A phenylalanine set among arginines marked the helical site on holo-[acyl-carrier-protein] synthase against which variants of a 91-residue minibinder were ranked. Structures and outcomes alike were computed, not measured: every effect on binding reflected a prediction model's judgment of the interface.

Target sequence: MIVGTGTDLTEIDRIANSIERFGERFLQRIYTAGEIHYCLKKKNSAESLAARFAAKEAGAKALGTGIAKGVSWQEIEVTHLPGGRPAVRFHGRAAERAAAMGVTSSHLSLSHSRAMAIATVILESH

Starting binder: PLTEEQENRLLDLAFGMIIKYGITDEDLEEAAENGGSSPNLSPENMDLDDILAQLAPILPDDEDDLARLRSSSRAYNRFMLRLFRKARASR

Folding the sequences together gives this model.
Amino acid sequence: MIVGTGTDLTEIDRIANSIERFGERFLQRIYTAGEIHYCLKKKNSAESLAARFAAKEAGAKALGTGIAKGVSWQEIEVTHLPGGRPAVRFHGRAAERAAAMGVTSSHLSLSHSRAMAIATVILESH
Amino acid sequence: PLTEEQENRLLDLAFGMIIKYGITDEDLEEAAENGGSSPNLSPENMDLDDILAQLAPILPDDEDDLARLRSSSRAYNRFMLRLFRKARASR
């Protein structure tokens, strides 16, 4: 049974501009160290970071909280499954919320165009 | 005065909103000249209910400041300008 869904769009150049304006401390407030390490190895790091920002927003929407009620950006983490496929993982208060909803499976899909990154999160209870 | 944890959480919120709403240095300069008001920073172009929901867990113990921010556009605009200026200065 689907218990939550969320979709979000992020403009890629907003991420690029924020890195230029605020540097690494901006990244450390939004992203986990693992996400930063992974994304900064990419040729188009702003694209990868924008997709993960969209994923965090989509995950927060799927939990029904937004980035609110104690849920922080870093508590919604994009990781990778064996084979390299992206996945979402919840930590801290986000994990507590997912458990309270009865979430047993989470699904993440990422895509982009030239200007936008999109993420979709689906949460299931079995 | 806010605790260090509360200030850090406010900065996290501010950076997220800068991305979400595309807030530029020009927006902040315009707002500073207009008593906190700028088109891109106005409550009409931001989701006020969402923003106040994000602020609520950060400011829980000391103040009823959320009620004032909801009821007064002037208070809201000044608070948001101060917040974004802190984010810009913190790097």

That phenylalanine, target F22, met binder F15 and I18 from helix 1, and R88 and R91 from the C-terminal end. Binder I19 lay against target I15, F26 and F53, while binder D12 and D25 formed salt bridges with target R29 and R21, respectively. Each trial was compared with the parent sequence, the best design up to that point.

The first trial, R88S in helix 5, ranked higher and was kept. The arginine had rested against target F22, whereas serine only grazed F22 and R21. Removing a positive charge near the target's arginines may have outweighed the lost contact.

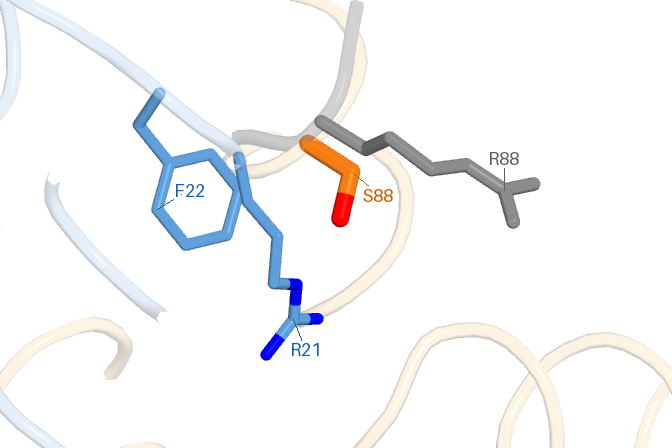
R88S beside target R21 and F22, with the old side chain gray, the new one orange and target residues blue. Only one of the repeated predictions is pictured each time, with dashes for its possible hydrogen bonds; a bond that most other predictions lack is treated as absent in the text.

E5R/I58V ranked about level with the parent sequence, which stayed in place. In helix 1, the charge reversal broke a salt bridge to target R93; in helix 3, valine gave up a faint contact with target A68. Neither interaction appeared essential.

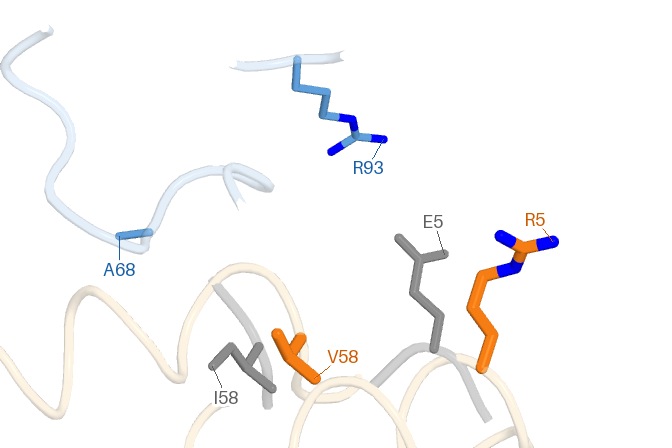
E5R/I58V with target A68 and R93.

R91W, at the binder's C terminus, ranked lower. Tryptophan lay against target F22 and R25 but lost the arginine's hydrogen bond to the backbone of target R21. Binder F15 also lost contact with target F22 and F26, suggesting that the bulky ring disturbed existing packing.

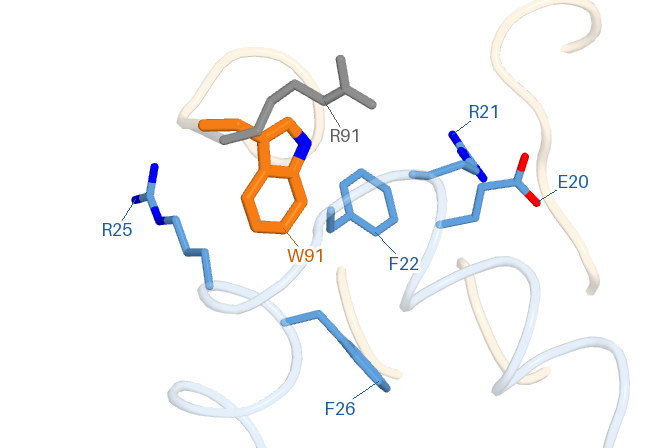
R91W with target E20, R21, F22, R25 and F26.

With F15L/I19V, both in helix 1, the design ranked lower. Leucine no longer reached target F26, and valine retained target F26 and F53 while losing R14 and I15. Shrinking both side chains probably thinned the hydrophobic core of the interface, though neither change could be blamed alone.

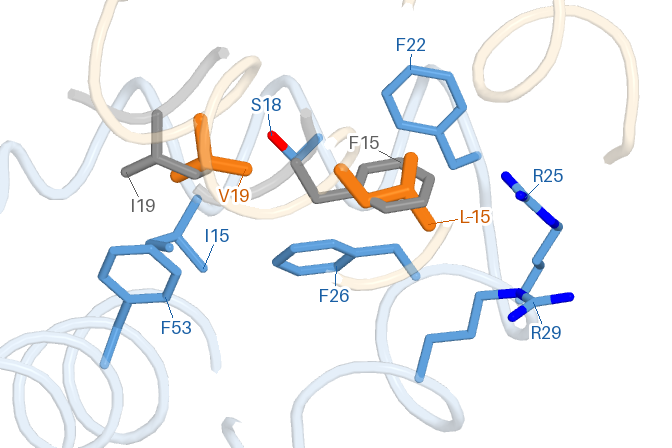
F15L/I19V with target I15, F22, R25, F26, R29 and F53.

L11E in helix 1 left the ranking essentially unchanged and was not kept. Leucine had leaned on target R29; glutamate preserved that contact and formed salt bridges with target R25 and R29. The cost of stripping water from the charges may have cancelled their attraction.

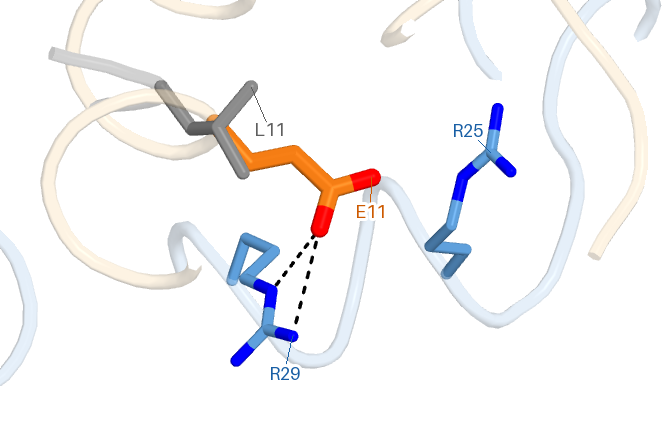
L11E with target R25 and R29.

S88F ranked higher and entered the parent sequence. Where serine had scarcely reached the target, phenylalanine settled against target F22 and made a backbone hydrogen bond with target R21. Binder A87 gained a backbone bond to target R25, although binder I23 lost its own to R21. An uncharged aromatic ring plausibly restored packing without arginine's repulsion.

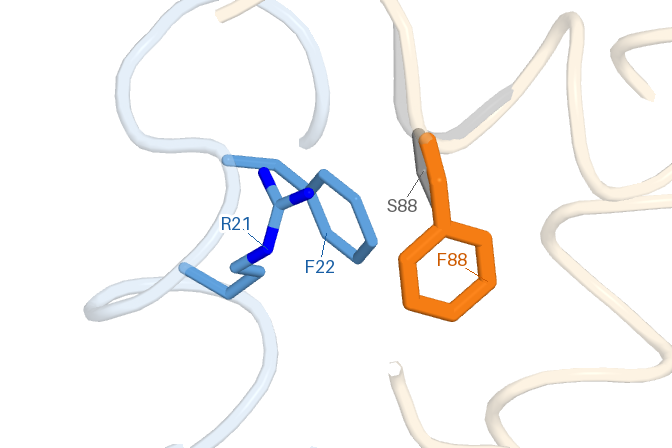
S88F with target R21 and F22.

The helix 1 pair N8V/F15Y ranked lower. Valine gave up the asparagine's hydrogen bonds to target R29. Tyrosine kept the ring's contacts with target F22, F26 and R29 and added a hydrogen bond to target R25. The loss at position 8 looked the likelier cause, but it was not tested separately.

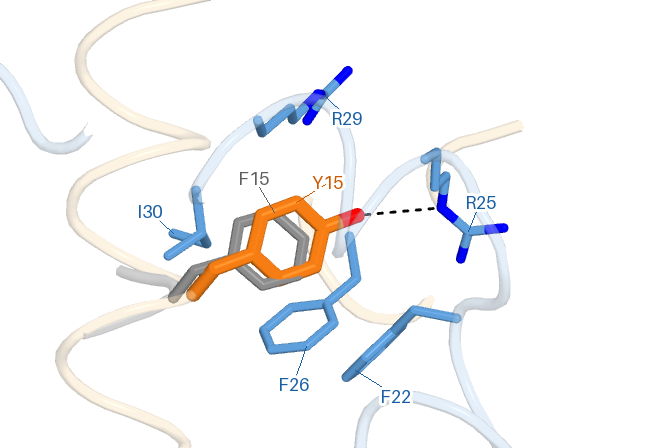
F15Y with target F22, R25, F26, R29 and I30.

D25E in helix 2 ranked below the parent sequence. Both acids formed a salt bridge with target R21, so the local contacts did not explain the result. The longer, more flexible glutamate may have cost more to hold in place.

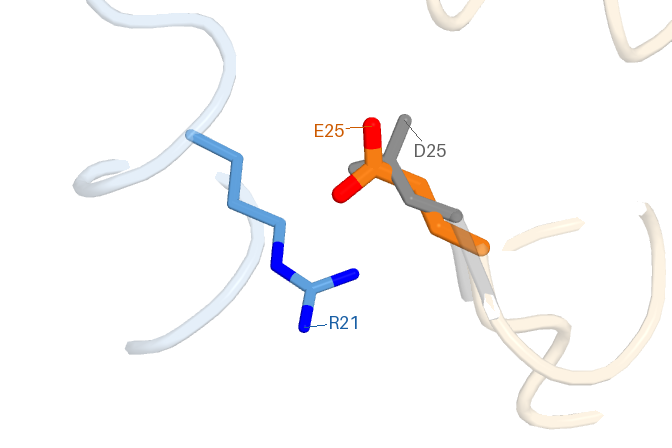
D25E with target R21.

Y21Q/F88Q ranked far lower. Binder position 21, in helix 1, only brushed target R14 before and after. At position 88, glutamine lost the backbone hydrogen bond to target R21 and most of the contact with F22. Removing the tyrosine might also have unsettled the binder's own fold, and the trial could not separate these effects.

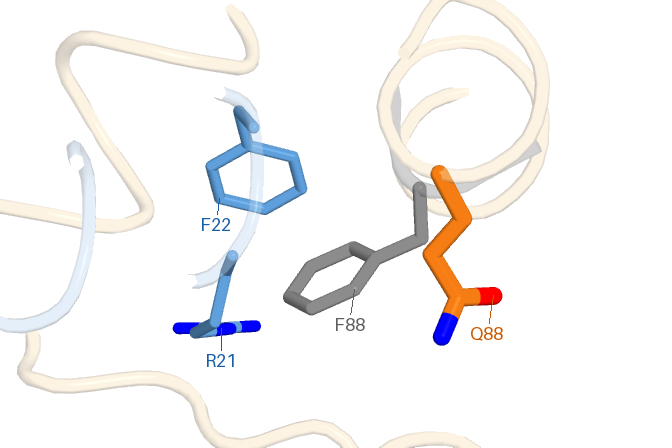
F88Q with target R21 and F22.

I19V/P57D ranked higher, and both changes were carried forward. With binder F15 present, valine this time held the backbone hydrogen bond to target R14 and the contacts with target I15, F26 and F53. In helix 3, proline had simply rested on target K69, whereas aspartate hydrogen-bonded to the loop backbone at K69 and G70. Binder K20 also gained a salt bridge to target E57. Carboxylates are good partners for exposed backbone amides, making the loop bonds a plausible, unproven source of the gain.

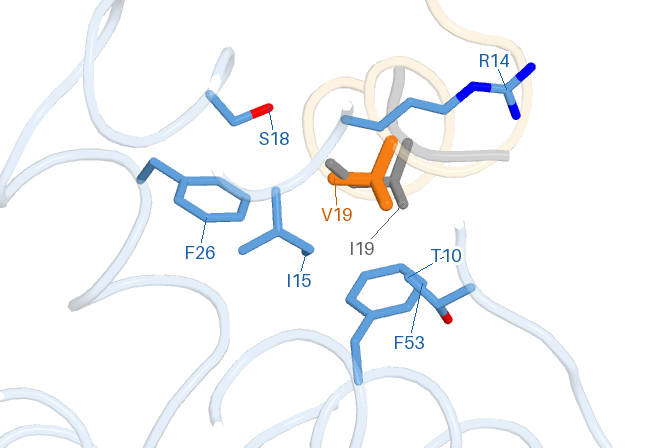
I19V with target R14, I15, F26 and F53.

The next trial, K20A/D25E, ranked lower. Alanine in helix 1 kept the backbone hydrogen bond to target R14 but could not pair with target E57, while glutamate still paired with target R21. Since D25E had already lowered the ranking alone, the lysine's value remained uncertain.

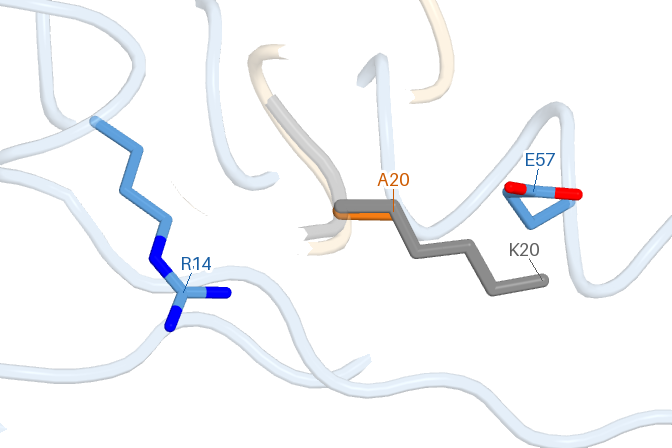
K20A with target R14 and E57.

L11F ranked about the same as the parent sequence and was set aside. Phenylalanine lost the leucine's contact with target R29 and only skimmed R25, while binder D12 regained contact with target W73. Together with L11E, this suggested a tolerant position.

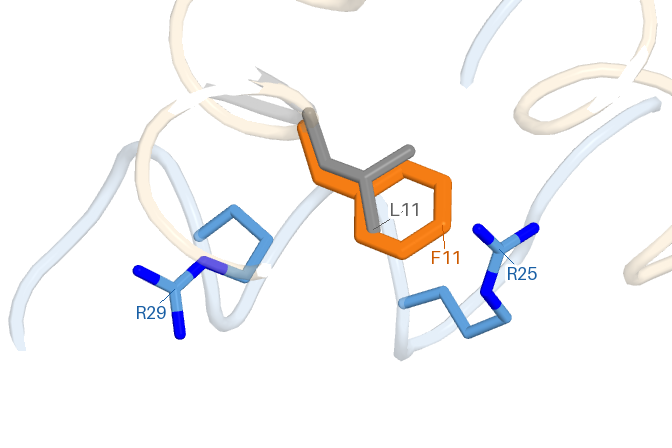
L11F with target R25 and R29.

F88A moved the design lower in the ranking. Alanine hardly reached target F22 and lacked the backbone hydrogen bond to target R21, and the bridge from binder K20 to target E57 also disappeared. As in the comparison with serine, the phenyl ring seemed to supply packing that a small, neutral side chain could not.

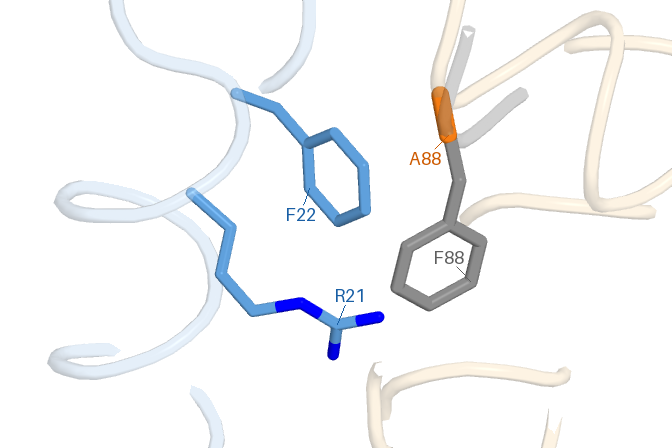
F88A with target R21 and F22.

F15Y/F88E ranked higher and became the parent sequence. Tyrosine retained target F22, R25, F26 and R29 and extended to I30, while binder N8 and L11 both picked up target R25. Glutamate made only glancing contact with target F22, but binder I23 recovered its backbone bond to target R21. A negative charge may have suited the nearby arginines even without a salt bridge; still, the gain belonged to the pair of changes.

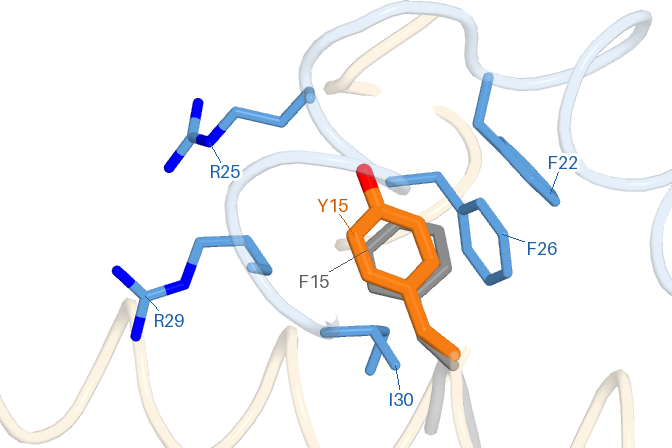
F15Y with target F22, R25, F26, R29 and I30.

E88W ranked lower. Tryptophan made fuller contact with target R21 and F22 than glutamate had, yet binder N8 and I23 lost their hydrogen bonds to target R25 and R21, and binder A87 left target F22. The larger ring apparently did not repay the loss of these contacts and of the negative charge.

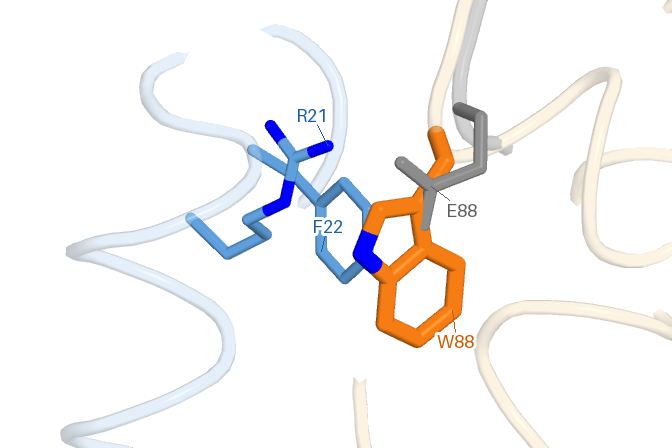
E88W with target R21 and F22.

A87I, next door in helix 5, ranked lower. Like alanine, isoleucine touched target F22, and it added a backbone hydrogen bond to target R25. However, binder N8 and L11 lost their contacts with that arginine, so the added bulk may have shifted how helix 1 met the target.

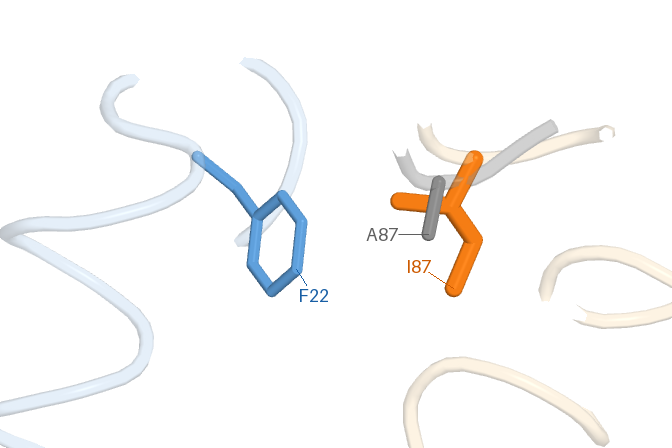
A87I with target F22.

I18V/V19M in helix 1 gave a lower ranking. Valine still met target F22, and methionine kept the contacts of position 19 while adding packing against target R14. Farther away, binder Q54 left target I67 and binder D57 lost its hydrogen bond to target K69. Altered core packing may have loosened the hold on this loop, despite a new salt bridge from binder E88 to target R21.

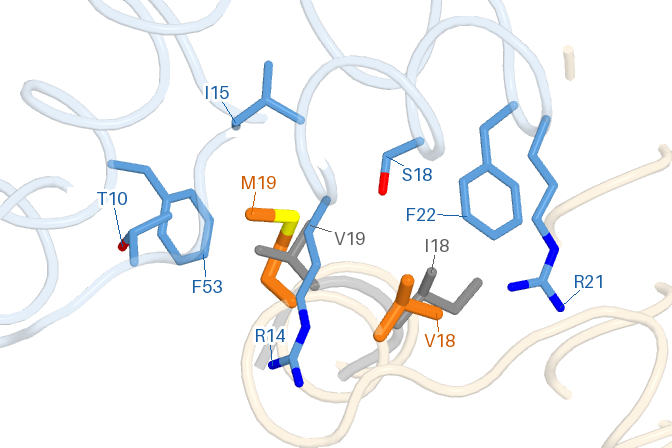
I18V/V19M with target R14, I15, R21, F22 and F53.

The best design overall carried F15Y/I19V/P57D/R88E relative to the starting binder. It ranked far higher than the start, and its interface was predicted with confidence.

Final binder: PLTEEQENRLLDLAYGMIVKYGITDEDLEEAAENGGSSPNLSPENMDLDDILAQLADILPDDEDDLARLRSSSRAYNRFMLRLFRKAEASR

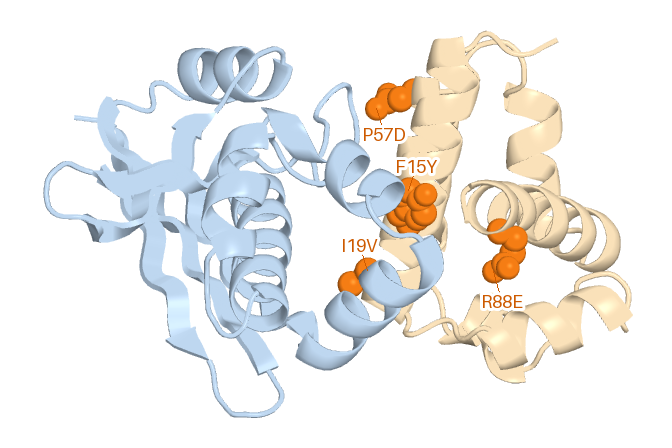
The final complex, with the target pale blue, the binder pale orange and the side chains of F15Y/I19V/P57D/R88E as orange spheres.

The predictions favored a hydrophobic core on binder helix 1: an aromatic ring at position 15 against target F22, F26 and R29, isoleucine at 18 beside F22, and a branched aliphatic residue at 19 facing target I15, F26 and F53. Around it, the best design placed short polar side chains: N8 and D12 toward target R25 and R29, aspartate rather than glutamate at 25 for target R21, and aspartate at 57 for the target's loop backbone. Tyrosine at 15, valine at 19 and aspartate at 57 were favored only as parts of paired changes.

Near the binder's C terminus, the predictions preferred alanine at 87, arginine at 91 for its bond to the target backbone, and either phenylalanine at 88 or glutamate there alongside Y15. They disfavored arginine or a small neutral residue at 88, tryptophan at 88 or 91, shrinking 15 and 19 together, and especially Y21Q/F88Q. Position 11 accepted varied chemistry. Across this site, a larger side chain brought no predicted benefit when its new contacts came at the expense of those its neighbors already made, with phenylalanine at 88 and the paired F15Y change as exceptions.